# Fitting a helical minibinder to a STAS/SEC14 domain

An exposed, oily patch with a polar rim poses a double problem: a binder must cover the nonpolar side chains without leaving nearby charges and hydrogen-bonding groups stranded. Here that surface belonged to a STAS/SEC14 domain-containing protein from Polyangiaceae, and the binder was a 79-residue miniprotein that met it with two helices. All structures and outcomes below were computed predictions, and experiments might show otherwise.

Target sequence: MSTSSSFEERFGPHRLRFEAPNQICTVLDGSLSVDEAQGIIDRIYEIGRKHGPLLSMLDVTRYKTSGERVRQVFLRGSTERIPVVAGAIFGASFPIRIAMSMVLTAGAHILPSRFSFPVTFVATEAEARAWLASHRPADSERTGPGELLPTGT

Starting binder: SKKKREKIKKAKKKLKELAKEFDKKSEEYEEELKEIDKREGKGGDDAEEFLKLKEEFKEKFEEYGKQVDEVIEEEEELQ

Modelled complex:
Amino acid sequence: MSTSSSFEERFGPHRLRFEAPNQICTVLDGSLSVDEAQGIIDRIYEIGRKHGPLLSMLDVTRYKTSGERVRQVFLRGSTERIPVVAGAIFGASFPIRIAMSMVLTAGAHILPSRFSFPVTFVATEAEARAWLASHRPADSERTGPGELLPTGT
Amino acid sequence: SKKKREKIKKAKKKLKELAKEFDKKSEEYEEELKEIDKREGKGGDDAEEFLKLKEEFKEKFEEYGKQVDEVIEEEEELQ
């Protein structure tokens, strides 16, 4: 087979699915352990090295906060640019959205190589998929031309 | 019960406050980075000053993370 196939892997109760050609879908169920968090991160790098820039969808409907050690896992490690160009998170309760937003904000300052792609929170999987479709790597240029006329602000 | 609902509502309000405070600290950190970049004029990559700011921000992040975790854990116990 010359093209990639979809596949799914488990990290404890959590699942990471690759949907060809370039999307990953992660389902978090309960809290993450340090090993589970690190394993998922490492696997995303591996998938991206093989398949190129990825769109990342994250289902946090059943996710529970994981504490300081797991936050440190997300904020440490290689400065290799993560092969993710956009991320959509769905199913977050308000408390979980706050906790995750803090990690995203801190990550952008502490480890920008891993946290430099746009992320959105939406209510449903359908909304997540729609948002990700508008952020496909070949279709988007950011930072570019102003939408504003000469005045700006 | 009514008391439990009031405690959950209070917890959500506290989470909003913590998020706002953290966002403000993040903005202050960015402003300090820009000030360093202006003074240096050479790419803004002075290792010692950058590392000091980064360490201070990491400390603030963990401080707020702890408080958020505590509020979430209290809310979960009420459920």
């Amino acid at each position: 087979m010359s093209t990639s196939s979809s596949f799914e892997e488990r990290f404890g109760p959590h699942r990471l699915r690759f949907e060809a050609p370039n999307q990953i879908c992660t389902v978090l169920d309960g809290s993450l352990s340090v090993d589970e968090a690190q394993g998922i991160i490492d696997r995303i790098y591996e998938i991206g090295r093989k398949h190129g820039p990825l769109l990342s969808m994250l289902d946090v409907t059943r996710y529970k906060t994981s504490g300081e050690r797991v936050r440190q896992v997300f904020l440490r490690g290689s400065t290799e640019r993560i092969p993710v160009v956009a991320g959509a998170i769905f199913g977050a309760s308000f408390p979980i959205r706050i906790a995750m937003s803090m990690v995203l904000t801190a990550g952008a300052h502490i480890l920008p190589s891993r946290f430099s792609f746009p992320v959105t929170f939406v209510a449903t999987e359908a909304e997540a998929r729609a948002w990700l479709a508008s952020h496909r790597p070949a279709d988007s240029e950011r930072t570019g031309p102003g939408e504003l006329l000469p005045t700006g602000t | 019960s009514k008391k439990k609902r009031e405690k959950i509502k209070k917890a959500k309000k506290k989470l909003k406050e913590l998020a706002k405070e953290f966002d403000k600290k993040s903005e202050e950190y960015e402003e300090e980075l820009k000030e360093i970049d202006k003074r240096e004029g050479k790419g803004g990559d002075d290792a010692e000053e950058f590392l000091k700011l980064k360490e201070e921000f990491k400390e603030k992040f963990e401080e707020y993370g702890k408080q958020v975790d505590e509020v979430i854990e209290e809310e979960e116990e009420l459920q």

The site ran along a target helix from F94 through I98, M102 and A106 to I110. Polar target residues S101, T105 and H109 lined one flank, while T65, E68 and R71 lay along the other. Each trial altered the current lead, initially the starting binder.

## Trial 1: E62H and V68H

On binder helix 2, E62 formed a salt bridge with target R71 while lying near the like-charged target E68. Binder V68 rested against target A99 and M102.

The binder bearing both histidines was predicted to underperform the current lead and was dropped. It could not be placed reliably, but losing a charge pair or pushing a polar ring into a nonpolar contact could have been costly.

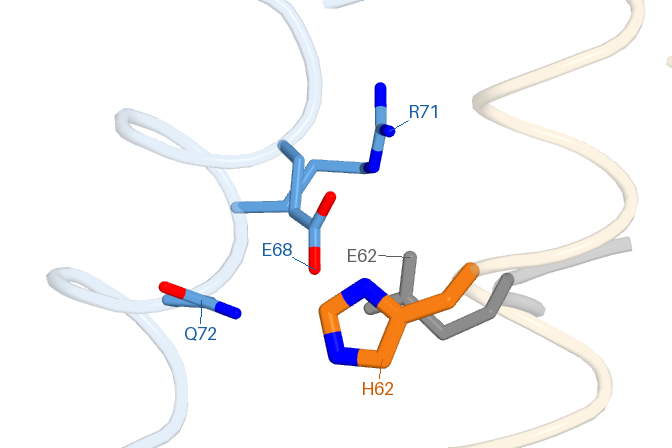
Binder E62H beside target E68, R71 and Q72, with the old side chain gray, the new one orange and target residues blue. Each close-up shows one of several predicted models, with close polar atoms joined by dashes; only those that persist from model to model count as bonds in the text.

## Trial 2: E30Q, F61S and I72N

E30, on binder helix 1, touched target H109. On helix 2, F61 lay among target R71, L75, M102, V103 and A106, and I72 met target T65 and P95.

Under this variant, the modelled interaction was disfavoured, so the current lead stood. No dependable arrangement emerged. Making two hydrophobic side chains polar at once may have buried too little nonpolar surface.

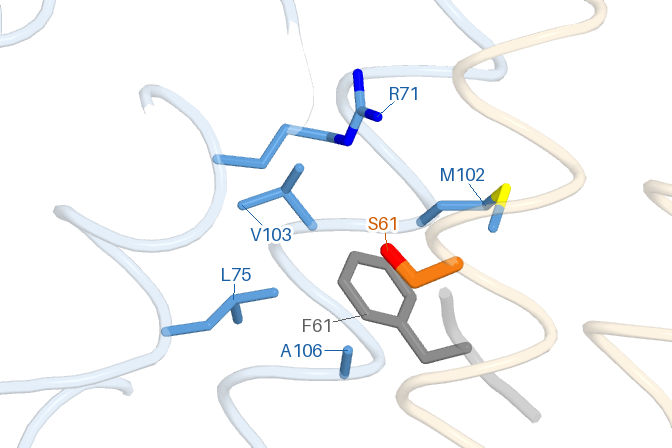
Binder F61S with target R71, L75, M102, V103 and A106.

## Trial 3: F22Y, K54N and K66N

F22, on binder helix 1, covered target M102, T105 and A106. On helix 2, K54 touched target I110 and hydrogen-bonded to its backbone, while K66 grazed target E68 and R71.

The binder's predicted hold was weaker, and the substitutions were discarded. Its position was uncertain, though one possibility was that tyrosine's added hydroxyl fitted poorly in a largely nonpolar spot.

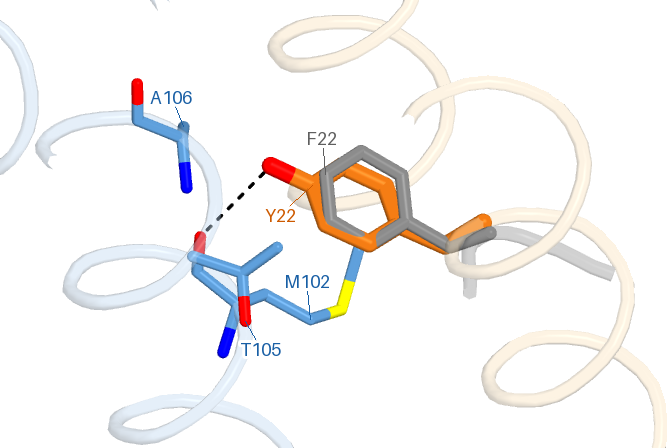
Binder F22Y with target M102, T105 and A106.

## Trial 4: S26T, F61L and G65E

S26, on binder helix 1, just reached target T105 and H109. On helix 2, F61 occupied the patch around target L75 and V103, and G65 brushed target R71 and M102.

On this prediction, the substitutions made binding weaker, and none was kept. The new contacts were unresolved, but glutamate may have needed more room than glycine's position offered.

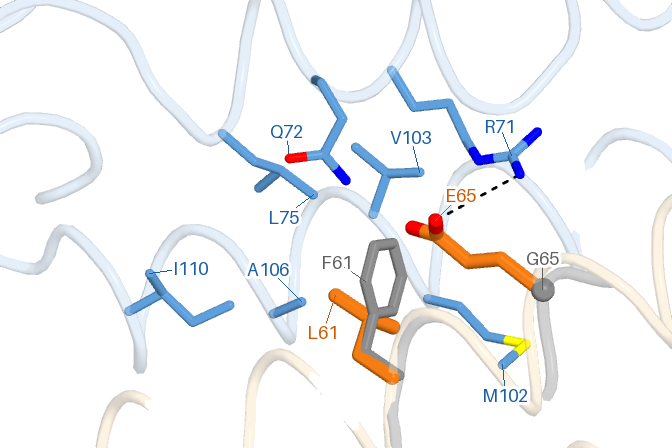
Binder F61L and G65E with target residues including R71, Q72, L75 and M102.

## Trial 5: K3E and L15M

Both positions lay on binder helix 1. K3 had no lasting contact with the target, whereas L15 leaned on target F94 and P95.

This binder was predicted to outperform the current lead and replaced it. M15 kept target P95 but traded target F94 for I98, and E3 stayed out of contact. Flexible methionine may have settled well on this surface, although the charge reversal could also have contributed.

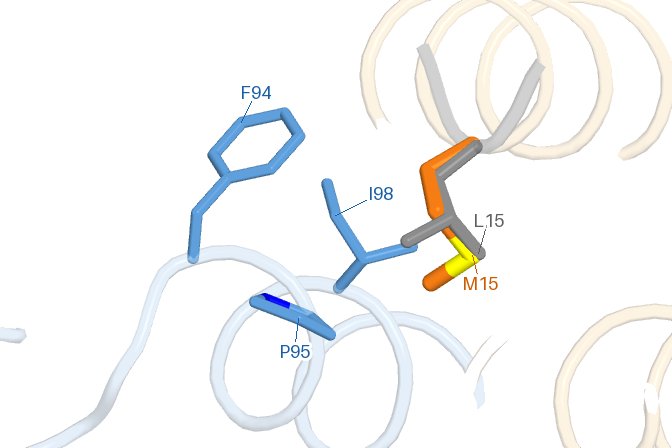
Binder L15M with target F94, P95 and I98.

## Trial 6: D23S and K58E

D23, on binder helix 1, made no persistent target contact. K58, on helix 2, lay against target I110.

The computed interaction was essentially unaffected, and the current lead was retained. E58 still touched target I110, suggesting that this contact relied on side-chain carbons and cared little about charge.

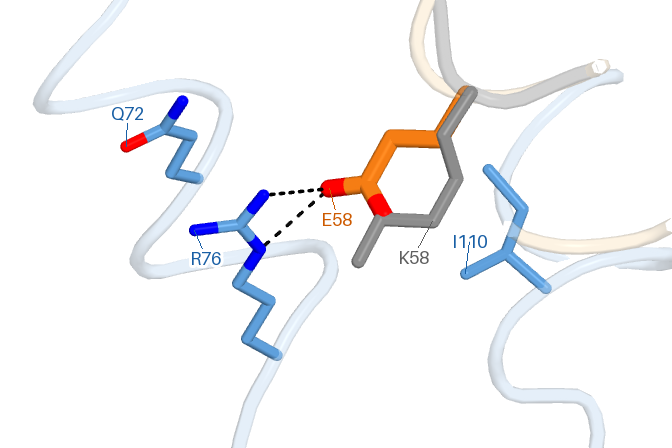
Binder K58E with target Q72, R76 and I110.

## Trial 7: K16M, Y29Q and F57M

On binder helix 1, K16 touched target F94 and Y29 met target H109. F57, on helix 2, sat against target A106, H109 and I110.

The predicted hold was far weaker, and the variant was set aside. No trustworthy complex was obtained. Removing both aromatic rings around target H109 plausibly loosened that end of the interface.

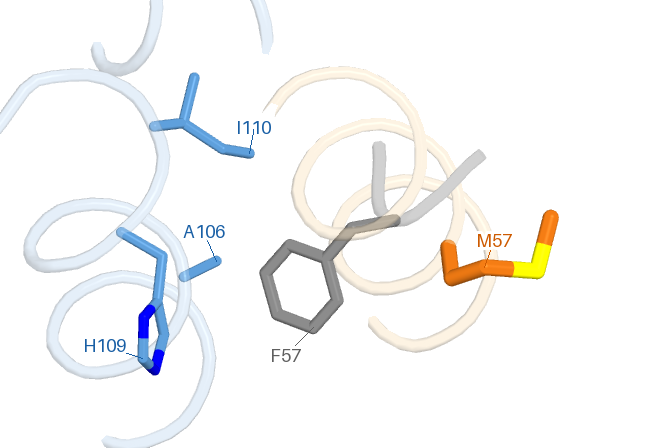
Binder F57M, laid onto the earlier design's pose, with target A106, H109 and I110.

## Trial 8: K16R, E30A and E76K

Binder K16 and E30 touched target F94 and H109, respectively. E76, late in helix 2, only skimmed target K64.

Together the substitutions were expected to weaken binding, so they were not adopted. The binding geometry remained unclear. Alanine may have lost the contact with target H109, or the new lysine may have been repelled by target K64.

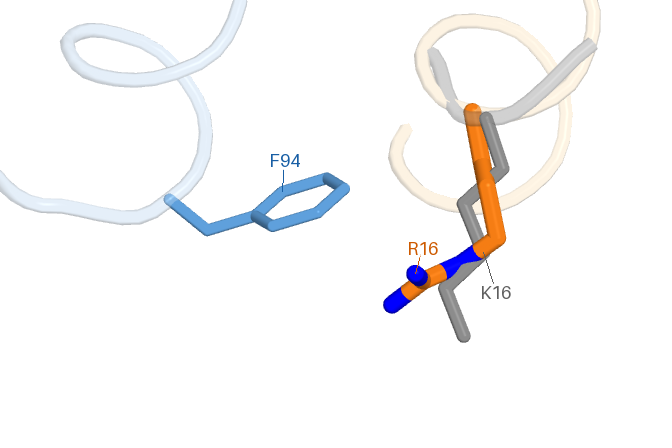
Binder K16R with target F94.

## Trial 9: M15L, A19R and K66Q

On binder helix 1, M15 contacted target P95 and I98, and the small A19 also met target I98. Binder K66 lay at the fringe of target E68 and R71.

The binder bearing these substitutions was predicted to outperform the current lead by a wide margin and took its place. R19 stretched across target I98, S101 and M102 and hydrogen-bonded to target T105. L15 returned to target F94 and P95, Q66 grazed target R71, and binder S26 gained a hydrogen bond to target H109.

Arginine seemed well suited here, with a carbon stem for the oily surface and a polar tip for the rim, but its contribution was not isolated.

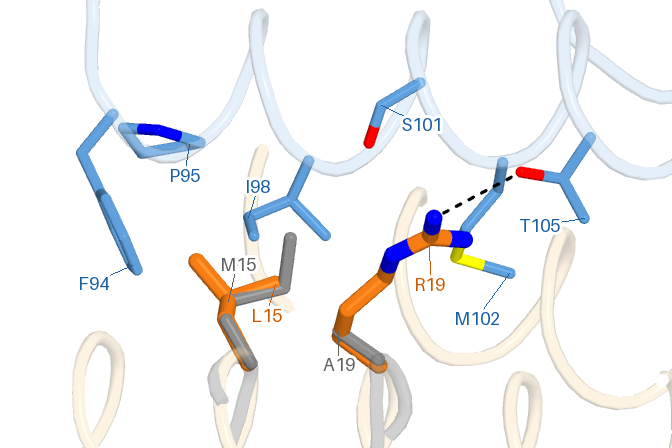
Binder A19R and M15L with target F94, P95, I98, S101, M102 and T105.

## Trial 10: S26E, F50I and K58A

Binder S26 was hydrogen-bonded to target H109. On helix 2, F50 had no regular target contact and K58 touched target I110.

On this prediction, binding became stronger, and the variant became the current lead. E26 kept the hydrogen bond while also resting against target T105 and H109. A58 still met target I110, and I50 remained uninvolved. Binder R19 gained a hydrogen bond to the backbone of target S101, while binder E30 and K54 lost theirs to target H109 and I110. Fuller coverage of the polar flank may have outweighed those losses.

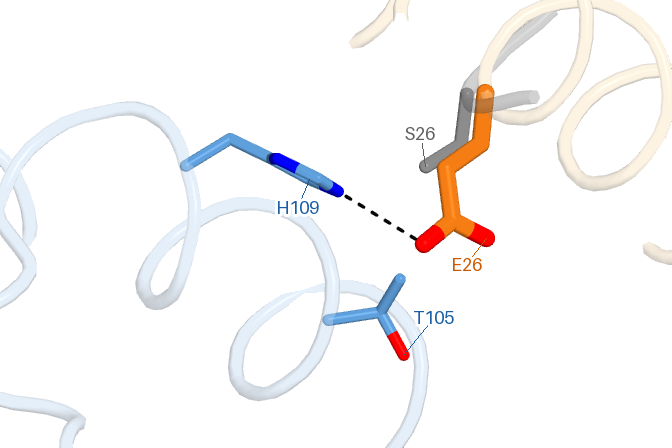
Binder S26E with target T105 and H109.

## Trial 11: E35K and F61A

E35, on binder helix 1, lacked a steady target partner, while binder F61 spanned target R71, L75, M102, V103 and A106.

The modelled interaction was about the same, and the current lead stayed. A61 scarcely reached target A106, K35 found no partner, and binder R19, E26 and F57 each gave up some contact. The contacts did not explain why so much could be lost so cheaply.

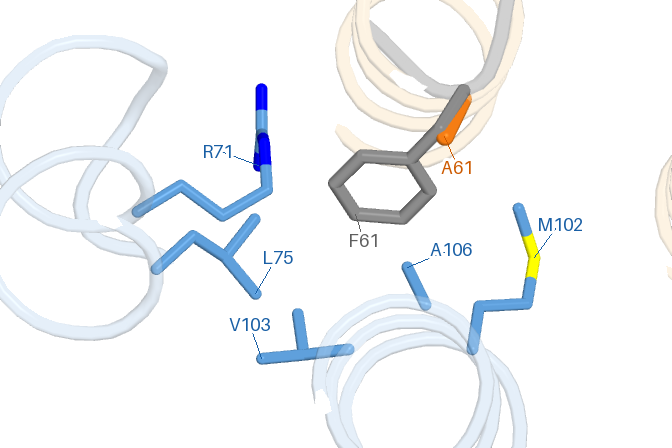
Binder F61A with target R71, L75, M102, V103 and A106.

## Trial 12: F22I, E26R and E30G

These residues occupied successive turns of binder helix 1. F22 covered target M102, T105 and A106, E26 engaged target T105 and H109, and E30 touched that same histidine.

The computed hold was much weaker, and the variant was rejected. Its placement was unreliable. Isoleucine may have failed to replace the broad ring, and glycine may have destabilized the helix.

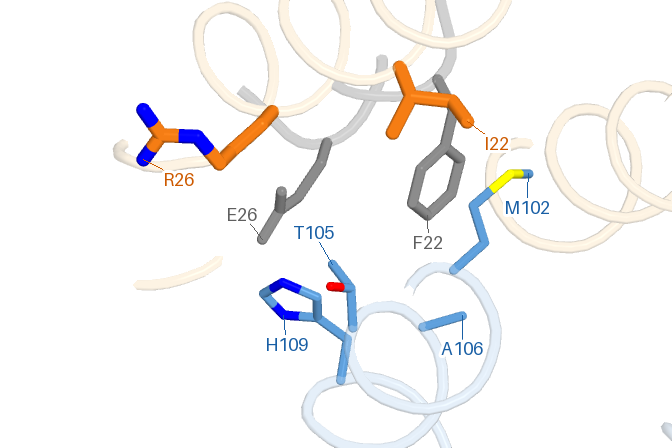
Binder E26R and F22I, laid onto the earlier design's pose, with target M102, T105, A106 and H109.

## Trial 13: Y29F, E30L and F61A

Binder Y29 and E30 both lay against target H109, and binder F61 filled the patch beside target L75.

The combination was predicted to make binding far weaker and was not kept. No clear binding mode emerged. Because F61A had been tolerated in trial 11, suspicion fell on removing the polar groups near target H109, alone or together with the loss of that ring.

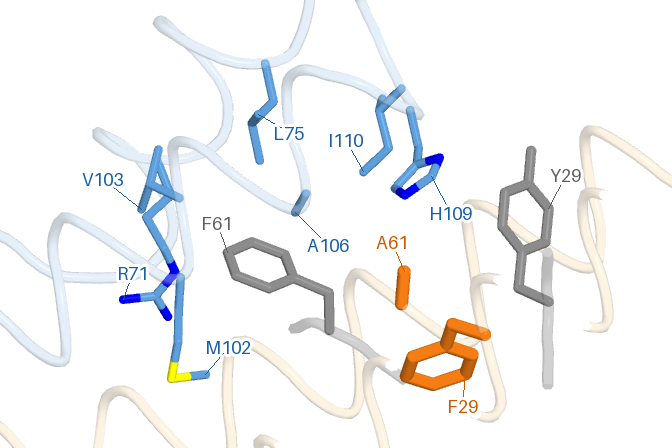
Binder F61A and Y29F, laid onto the earlier design's pose, with target residues including L75, M102 and H109.

## Trial 14: E26N, E62D and D69R

Binder E26 hydrogen-bonded to target H109. On helix 2, E62 and D69 both formed salt bridges with target R71, and they hydrogen-bonded to target Q72 and T65, respectively.

This binder was predicted to fall far short of the current lead, which remained in place. Its contacts could not be assigned, but shortening one acid and making the other positive probably disrupted pairing with target R71.

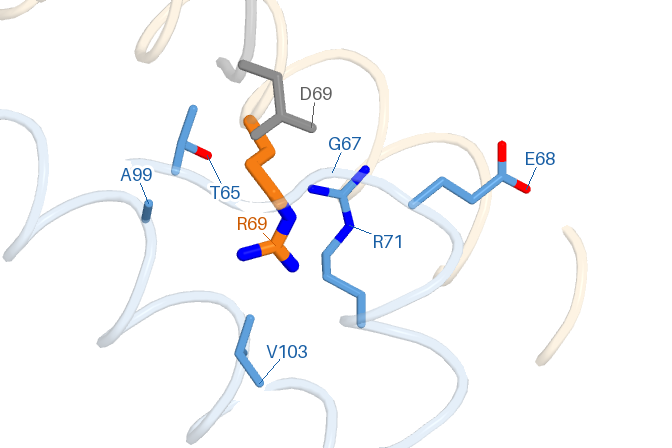
Binder D69R, laid onto the earlier design's pose, with target residues including T65, E68 and R71.

## Trial 15: K16R, E26R and G65S

Binder K16 touched target F94, E26 engaged target T105 and H109, and G65 lay just within reach of target R71 and M102.

Under this variant, the predicted interaction was effectively unchanged, so the current lead was kept. R16 retained target F94, and S65 rested on target R71. R26 touched target H109 without a hydrogen bond, and binder R19 lost its bond to the backbone of target S101. Meanwhile, binder E30 regained a hydrogen bond to target H109 and binder V68 reached target I98, so gains may have offset losses.

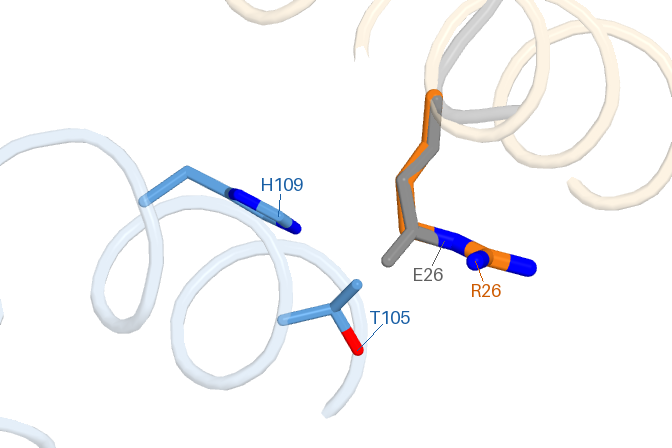
Binder E26R with target T105 and H109.

## Trial 16: R19K, F61L and D69E

Binder R19 lay across target I98 and M102 and hydrogen-bonded to target S101 and T105. F61 covered the patch around target V103, and D69 paired with target T65 and R71.

The binder's modelled hold was weaker, and the substitutions were dropped. K19 still touched target I98 and M102 but made no hydrogen bonds to the target. L61 lost target V103, and binder F22 lost target A106. E69 kept the salt bridge and moved its hydrogen bond to the backbone of target G67. Losing arginine's branched hydrogen-bonding tip was a plausible cause, though it was not tested alone.

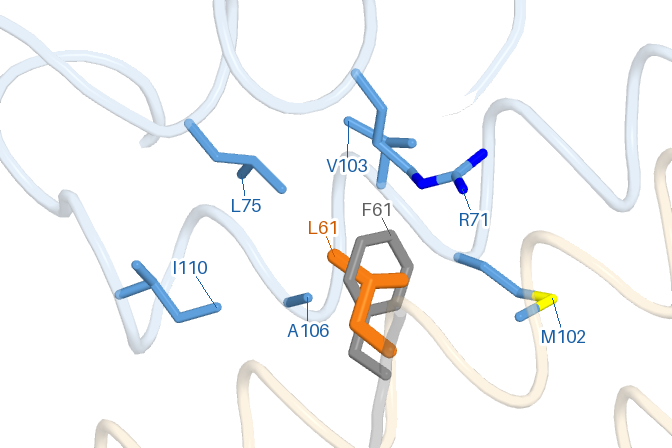
Binder F61L with target R71, L75, M102, V103, A106 and I110.

## The final design: K3E, A19R, S26E, F50I, K58A and K66Q

The best design came from trial 10 and was predicted to bind far better than the start.

Final binder: SKEKREKIKKAKKKLKELRKEFDKKEEEYEEELKEIDKREGKGGDDAEEILKLKEEFAEKFEEYGQQVDEVIEEEEELQ

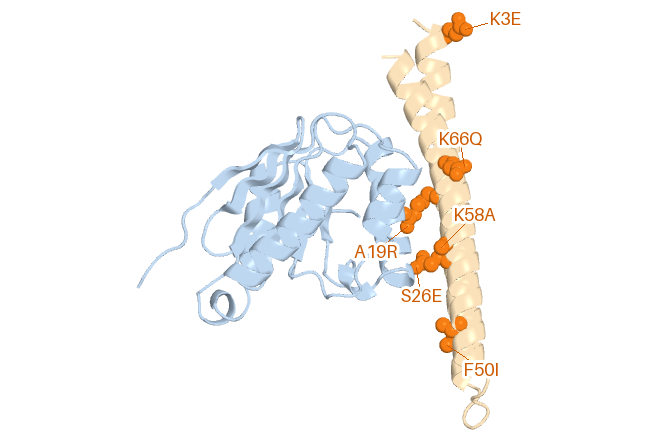
The whole final complex, with the target pale blue, the binder pale orange and side chains that differ from the start as orange spheres.

## What this target wants from a binder

Since substitutions always came in groups, the preferences at single positions were inferences. The predictions favored nonpolar cover for the target helix, supplied by binder L15, F22, F57, V68 and I72. Along the polar flank, they favored arginine at binder position 19, reaching target S101 and T105, and polar groups around target H109 from binder E26, Y29 and E30. On the other flank, they favored acids at binder positions 62 and 69 beside target R71.

Binder position 58 accepted varied side chains, positions 16 and 26 tolerated arginine in one combination, and even F61 was dispensable in one setting. The predictions argued against combinations that replaced F22, stripped rings or polar groups from around target H109, put a large side chain at binder position 65, or turned a positive charge toward target R71.